# Fitting a nanobody to a Paraburkholderia DUF4279 protein

How does a binder cover an oily patch ringed by charges? This site on the DUF4279 domain-containing protein from Paraburkholderia sets phenylalanine, leucine and isoleucine among arginines and acidic residues, which are costly to bury without partners. Every structure and outcome here is computed, and none is measured.

Target sequence: MHSHQLAYASLTISGDDVEPSFWTRYFGVEPDICVRKREPFTTPSGRTSSVPGRTGVWGLRSKSIVSSDQLAPHLRYLIERLALPRHDLRQLVERIDARMRFFCYWSNDSGDRVPDVPEDINAMMESLGGSIEIDEYR

Starting nanobody: QVQLQESGGGLVQPGGSLRLSCAASGSISNLLYMGWYRQVPGKERELVATIFRSGITLFADSARGRFTISRGNAKNTVYLQMNNLKPEDTAVYYCWSHQGYGVGDETWGQGTQVTVSS

Predicted complex (target, then binder):
């Protein structure tokens, strides 16, 4: 009996100047991922730690909401929930030097599954200055 | 708790200017950002401008190049300078602020009417 999905996705906006609550208000959607950047701390040796722990992140997940082993339904769910594209979005993300990304999980145990990212979604993300990253597991 | 007091709205002619003010009071030591949204009747509120504690400013496309946002010396007052106003800028303008990390830390002012007409 299988209890895990072979595909799912999330949309994230990440960066040192991401204030998650701003994006919650902007999208009008409660996030699944809500992290505010931690301040640097000083180590016992006197150095300022820059451990890449938490950067600011706002994110919404499709996992457990969309029941599909294909990426397209997950991506379209996220686009619909967030009303993408939005005309101001690109410049707002750029102004705070943040990154907007679809993170896609893709299981390919058989070796013959091909990630199904629709071309219109690719084009939309490019127009928004974002990217689509696929994490494939074989 | 944070309280927001808005002022500066009014009636102006196209091409005119207004300066909105928003003063924050109460438990304001942890304010993360302040800014402005506006609402035309029958439409959802939309972003106008935000100024973060870091000094970074954000503007909606409709405001860029015409509006500026700044803090007063005490940093508990925010100003929205609106230049070259157009009839489509007519709306209720709400001051908006956030402190802390939760949704419940959001505060809105009561709104001030801006009307641009000849």
């Amino acid at each position: 009996m299988h209890s895990h999905q072979l595909a799912y996705a999330s949309l994230t906006i990440s960066g040192d100047d991401v204030e998650p609550s701003f994006w919650t208000r902007y999208f009008g959607v409660e996030p699944d991922i809500c992290v505010r950047k931690r301040e640097p701390f000083t180590t016992p040796s006197g150095r300022t730690s820059s451990v890449p722990g938490r950067t600011g992140v706002w994110g919404l997940r499709s996992k457990s909401i969309v029941s599909s082993d294909q990426l397209a339904p997950h991506l379209r769910y996220l686009i619909e929930r967030l009303a993408l594209p939005r005309h101001d979005l690109r410049q707002l993300v750029e102004r705070i030097d943040a990154r907007m990304r679809f993170f896609c999980y893709w299981s390919n145990d058989s070796g013959d599954r091909v990630p199904d990212v629709p071309e219109d979604i690719n084009a939309m993300m490019e127009s928004l200055g974002g990217s689509i990253e696929i994490d494939e597991y074989r | 708790q944070v309280q927001l007091q808005e002022s500066g709205g009014g009636l102006v002619q196209p091409g005119g200017s207004l300066r909105l003010s928003c003063a924050a009071s109460g438990s304001i030591s942890n304010l993360l950002y302040m800014g402005w949204y506006r609402q035309v009747p029958g439409k959802e509120r939309e972003l106008v401008a935000t100024i973060f504690r870091s000094g970074i400013t954000l503007f909606a496309d409709s405001a860029r190049g015409r509006f500026t946002i700044s803090r007063g010396n005490a940093k508990n007052t925010v100003y929205l300078q609106m230049n070259n106003l157009k009839p489509e800028d007519t709306a209720v303008y709400y001051c908006w602020s956030h402190q802390g990390y939760g949704v419940g830390d959001e505060t809105w002012g009561q709104g001030t009417q801006v009307t641009v007409s000849s």

Numbering is sequential along each chain, with no antibody scheme. Each design alters the running best, initially the starting nanobody.

## Gly100 to Arg

Binder Gly100, in the CDR3 loop, has no steady target contact. Is there room for arginine?

Result: The swap is predicted to diminish binding greatly, leaving no reliable docking. The loop may need glycine's flexibility or small size.

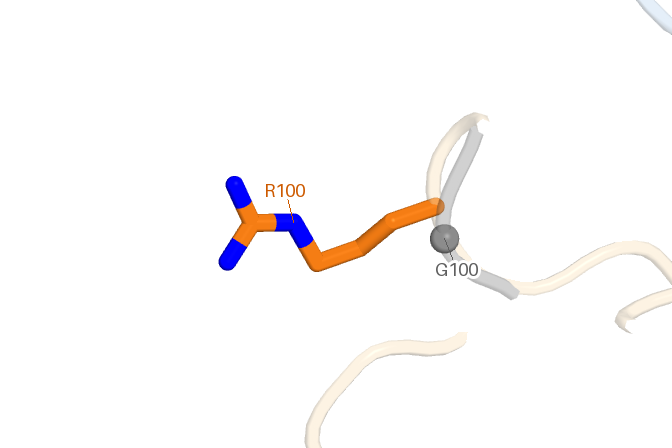
Gly100 to Arg, old in gray and new in orange, with no target residue (otherwise blue) near enough to draw. Throughout, dashed lines are the polar contacts of just the one model drawn; the text counts only contacts that most of the models share.

## Trp96 to Leu

Binder Trp96, in CDR3, rests against target Phe22 and Arg25. What does the smaller leucine do?

Result: Superior by the score, this becomes the running best. Leu96 touches only target Arg25, while binder Tyr101 gains contacts with target Pro20, Ser21 and Thr24. Less bulk may let the loop settle differently.

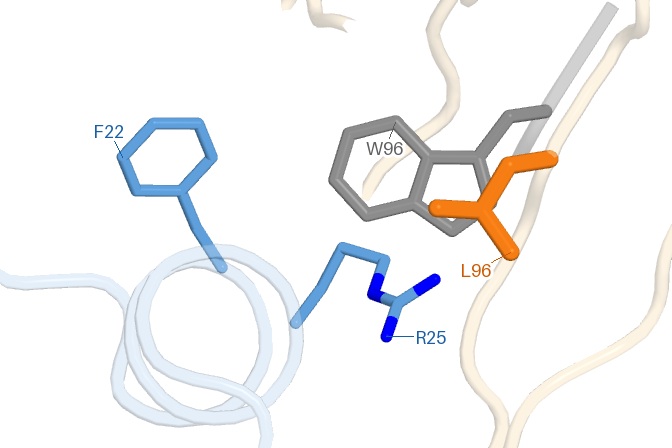
Trp96 to Leu, with target Phe22 and Arg25.

## Leu58 to Lys and Phe59 to Leu

In CDR2, binder Leu58 nestles among target Phe22, Leu92, Arg95 and Ile96, and binder Phe59's backbone hydrogen-bonds to target Gln91. How do lysine and leucine fare?

Result: The design is far inferior by the score and cannot be placed confidently. Charge in an oily patch is a likely cause, though neither swap is isolated.

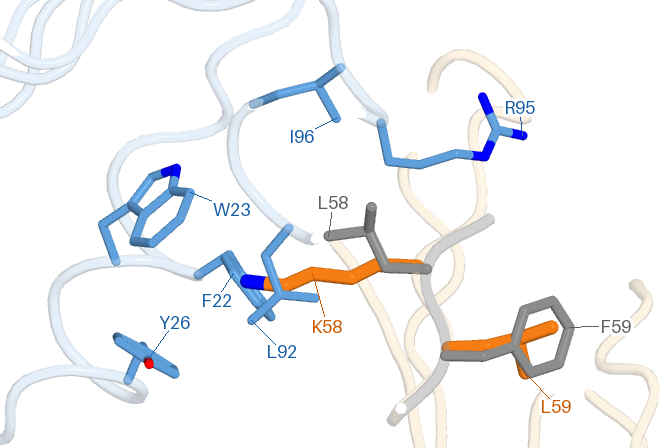
Leu58 to Lys and Phe59 to Leu, with target Phe22, Leu92, Arg95 and Ile96.

## Tyr101 to Lys

Binder Tyr101, in CDR3, touches target Pro20, Ser21, Cys34 and Arg36 and hydrogen-bonds to Thr24 and Glu39. Can lysine stand in?

Result: Predicted binding is about unchanged, and the running best stays. Lys101 holds no steady contact, but gains at binder Tyr33 and Asp61 may compensate.

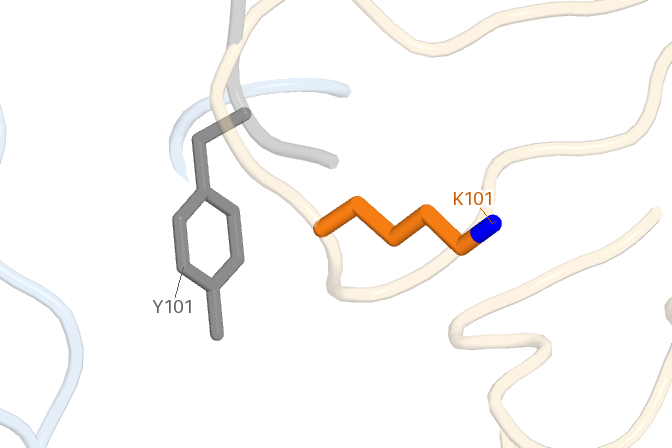
Tyr101 to Lys, with no target residue near enough to draw.

## Phe52 to Arg and His98 to Ile

Binder Phe52, in CDR2, lies against target Glu19 and Phe22, while binder His98, in CDR3, meets target Ser21. What follows from arginine and isoleucine?

Result: Predicted binding diminishes sharply, and no dependable complex emerges. Losing the ring beside target Phe22 may matter, but either swap could be responsible.

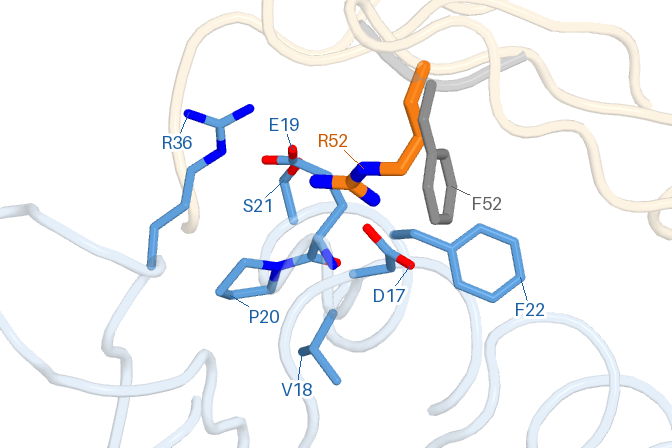
Phe52 to Arg, with target Asp17, Glu19 and Phe22.

## Phe52 to Lys

Can lysine alone replace binder Phe52 beside target Glu19 and Phe22?

Result: This design is far inferior by the score, its placement uncertain. A possible charge pair apparently cannot repay the lost aromatic packing.

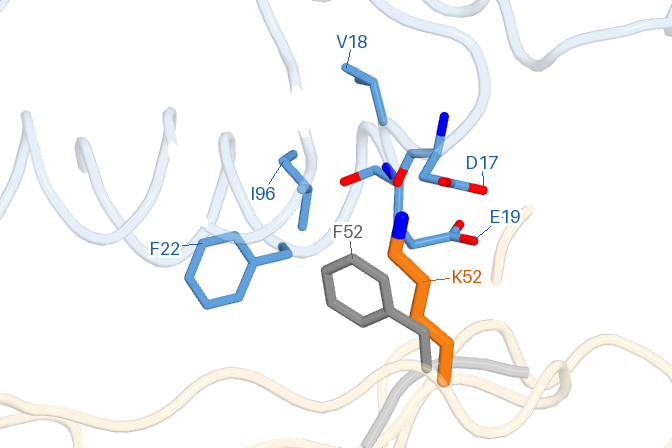
Phe52 to Lys, with target Glu19, Phe22 and Ile96.

## Leu96 to Arg and Glu106 to Asp

Binder Leu96 and Glu106, both in CDR3, touch target Arg25, the glutamate forming a salt bridge. What happens with arginine and aspartate?

Result: The pair is predicted to diminish binding greatly, with no convincing docking. The new arginine may repel target Arg25, and the shorter acid may not reach it.

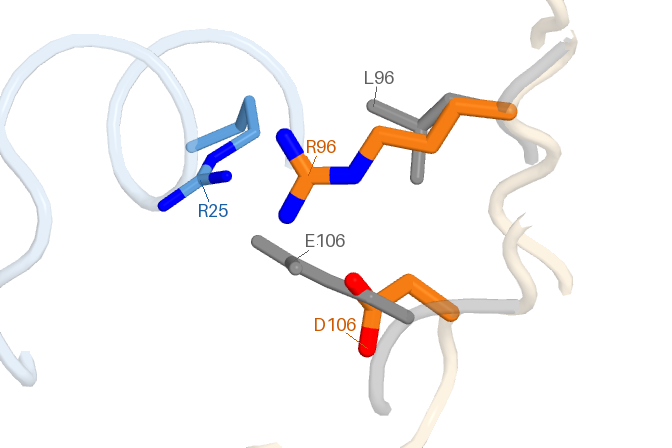
Leu96 to Arg and Glu106 to Asp, with target Arg25.

## Leu32 to Val

Binder Leu32, in CDR1, only grazes target Glu19 and Ser21. Does valine make a difference?

Result: The two are about level by the score, so leucine stays. Val32 leans on target Glu19, and gains and losses elsewhere seem to cancel.

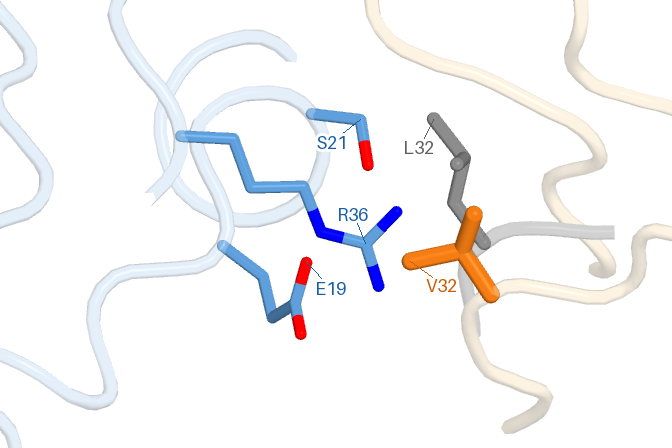
Leu32 to Val, with target Glu19, Ser21 and Arg36.

## Leu32 to Glu

What if glutamate replaces binder Leu32, where it brushes target Glu19 and Ser21?

Result: Predicted binding hardly moves, and the swap is dropped. Glu32 forms a salt bridge with target Arg36, perhaps offset by repulsion from nearby target Glu19.

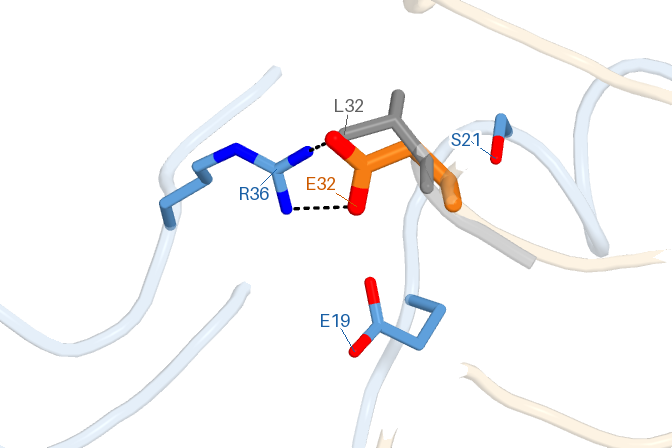
Leu32 to Glu, with target Glu19, Ser21 and Arg36.

## Leu58 to Tyr and Leu96 to Phe

Binder Leu58 covers the patch around target Phe22, and binder Leu96 meets target Arg25. How do aromatic rings suit these positions?

Result: The design is far inferior by the score and lacks a trustworthy pose. Either rigid ring might fit poorly.

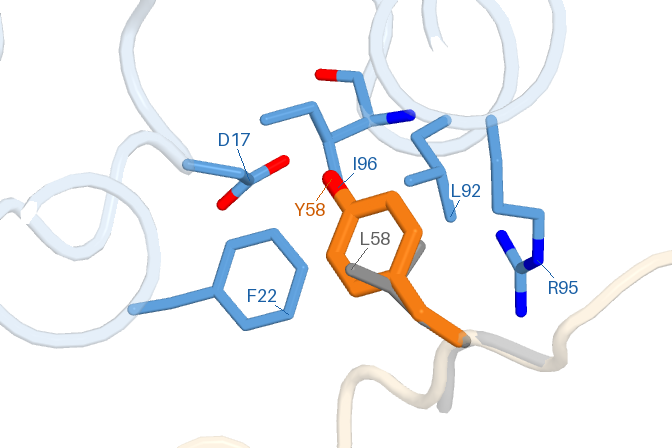
Leu58 to Tyr, with target Phe22, Leu92, Arg95 and Ile96.

## Thr50 to Leu and Glu106 to Gln

Binder Thr50, in CDR2, touches target Phe22, and binder Glu106 pairs with target Arg25. What do leucine and neutral glutamine bring?

Result: Predicted binding diminishes steeply, with no reliable placement. Crowding at target Phe22, loss of the salt bridge, or both could explain it.

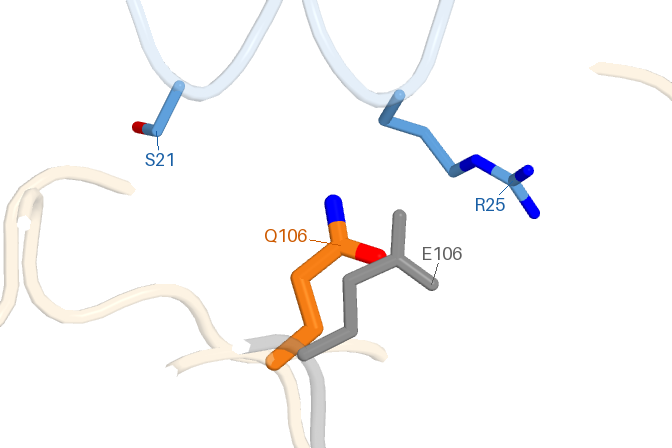
Glu106 to Gln, with target Ser21 and Arg25.

## Leu96 to Phe

Binder Leu96 rests on target Arg25. How does phenylalanine fare on its own?

Result: It is far inferior by the score, and Phe96 holds no steady target contact. Leucine outdoes both aromatic residues tried here, suggesting that its branched shape fits better than a flat ring.

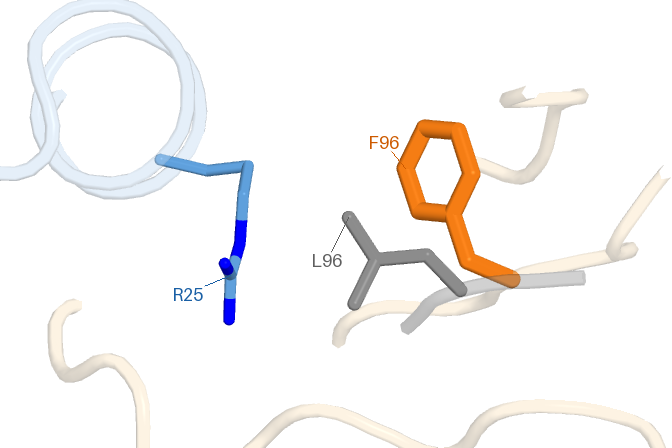
Leu96 to Phe, with target Arg25.

## Arg53 to Gln and His98 to Thr

Binder Arg53, in CDR2, sits near the like-charged target Arg36, and binder His98 contacts target Ser21. Do glutamine and threonine shift the balance?

Result: Predicted binding stays about the same, and neither swap is kept. Gln53 has no steady contact and Thr98 only skims target Ser21, so lost packing may cancel the relief from repulsion.

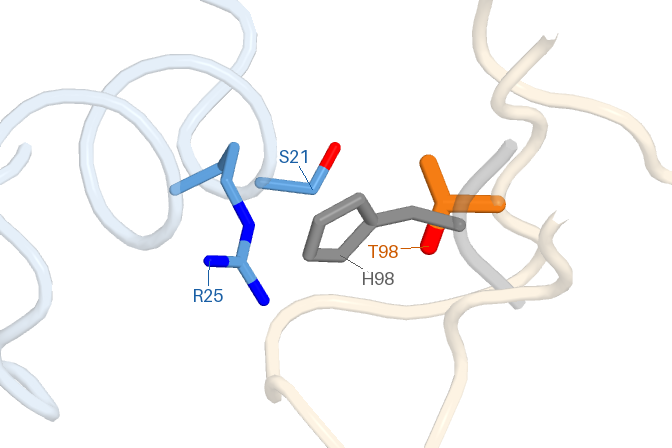
His98 to Thr, with target Ser21 and Arg25.

## Tyr33 to Leu and Tyr101 to Ser

Binder Tyr33, in CDR1, touches target Ser21 and Phe22, while binder Tyr101 spreads across target Pro20, Arg36 and their neighbors. What comes of trading both rings for leucine and serine?

Result: The pair is predicted to boost binding and joins the running best. Leu33 keeps both contacts. Ser101 retains target Pro20 and the backbone hydrogen bond to target Thr24, and hydrogen-bonds to target Arg36. Smaller side chains may seat more easily, though this design cannot apportion the credit.

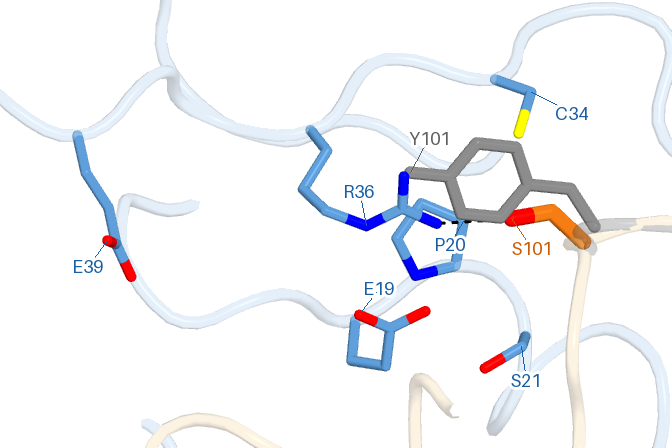
Tyr101 to Ser, with target Pro20, Cys34, Arg36 and Glu39.

## Thr50 to Trp and Gly100 to Leu

Binder Thr50 meets target Phe22, and binder Gly100 now brushes target Ser21. What does the added bulk of tryptophan and leucine do?

Result: The design is far inferior by the score, with no credible docking. Either position may lack room, consistent with the earlier enlargements at both.

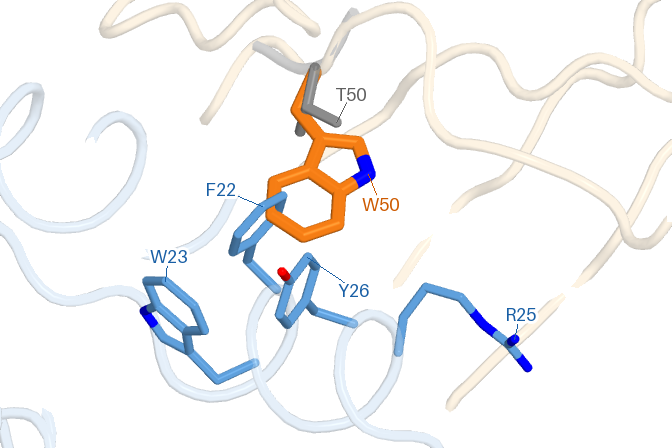
Thr50 to Trp, with target Phe22, Trp23, Arg25 and Tyr26.

## Asp105 to Val

Binder Asp105, in CDR3, has no steady target contact. Does valine change anything?

Result: The swap is predicted to boost binding and is carried forward. Val105 also stays clear of the target, so its own contacts offer no explanation. The loop may rearrange: binder Gly102 gains a backbone hydrogen bond to target Arg36, and binder Val103 reaches target Pro31.

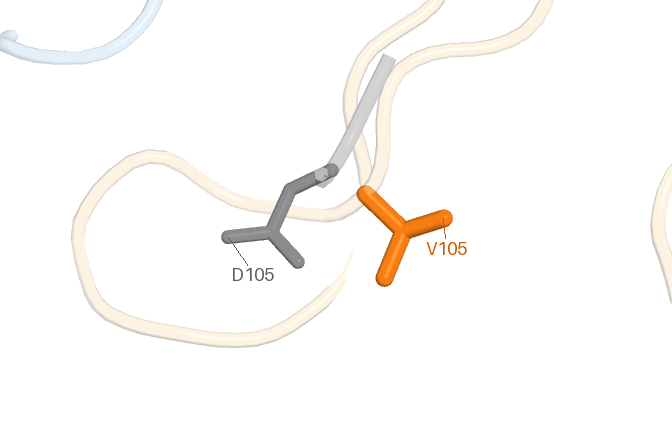
Asp105 to Val, with no target residue near enough to draw.

## Leu33 to Tyr

Binder Leu33 lies against target Ser21 and Phe22. What if tyrosine returns?

Result: The design is inferior by the score, so leucine stays. Tyr33 adds contact with target Glu19 and a hydrogen bond to target Ser21's backbone, but binder Val103 loses target Thr24 and Pro31. The larger ring may gain locally at CDR3's expense.

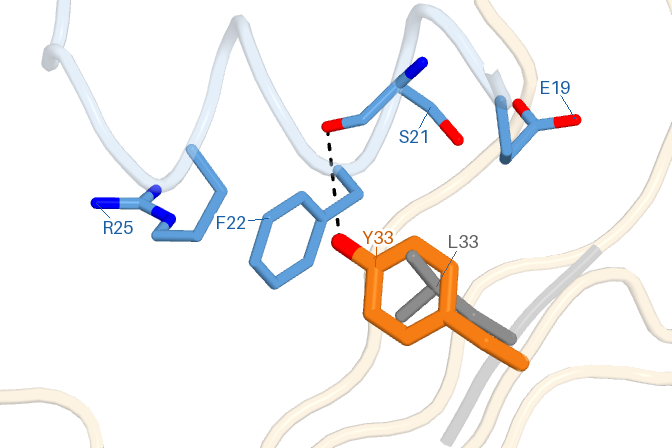
Leu33 to Tyr, with target Glu19, Ser21 and Phe22.

## Leu58 to Trp

Binder Leu58 contacts target Phe22, Leu92, Arg95 and Ile96. How does tryptophan suit this patch?

Result: It is predicted to diminish binding. The pose shifts, and Trp58 leaves target Phe22 and Ile96 while gaining target Asp88 and a hydrogen bond to Gln91. The ring is probably too large for leucine's niche.

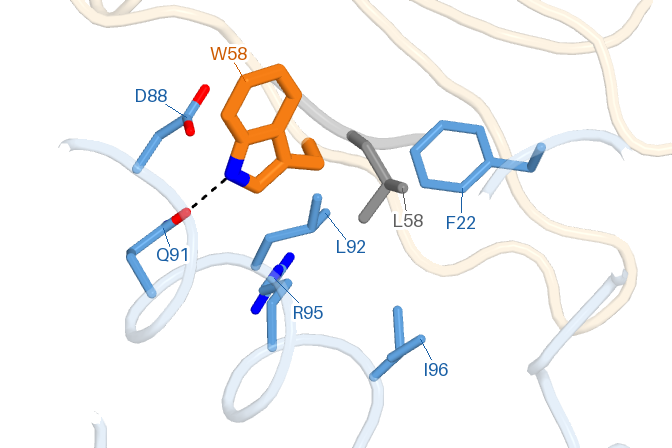
Leu58 to Trp, with target Phe22, Asp88, Gln91 and Leu92.

## What this target wants

The overall best, far superior to the start by the score and confidently modelled, carries Tyr33 to Leu, Trp96 to Leu, Tyr101 to Ser and Asp105 to Val.

Final nanobody: QVQLQESGGGLVQPGGSLRLSCAASGSISNLLLMGWYRQVPGKERELVATIFRSGITLFADSARGRFTISRGNAKNTVYLQMNNLKPEDTAVYYCLSHQGSGVGVETWGQGTQVTVSS

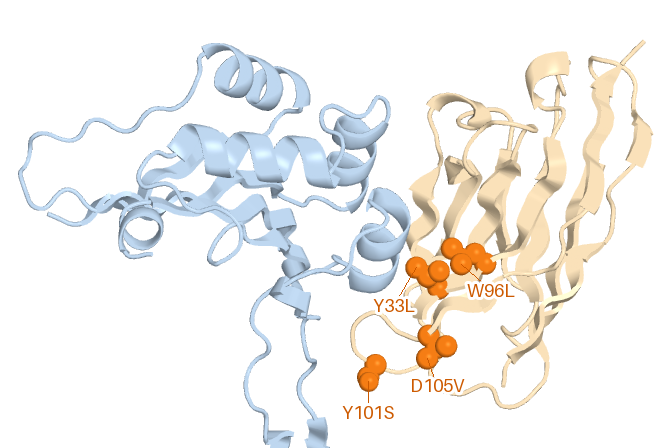
The final complex, with the target pale blue, the binder pale orange and side chains that differ from the start as orange spheres.

The predictions favor a snug, uncharged cover for target Phe22, built from binder Leu33, Leu47, Thr50, Phe52 and Leu58. Target Arg25 is held by the rings of binder Tyr37 and Trp108 and a salt bridge from Glu106. The binder's backbone at Thr57 and Phe59 adds hydrogen bonds to target Arg95 and Gln91.

In the binder's CDR3, the predictions favor Leu96 and Val105, probably for loop shape, since neither steadily touches the target in the final model. Binder positions 32 and 101 tolerate varied side chains. The predictions argue against positive charge at 52, aromatic rings at 33, 58 or 96, and arginine at 100. Judging only from paired swaps, they also discourage charge at 58, bulk at 50 and replacing Glu106.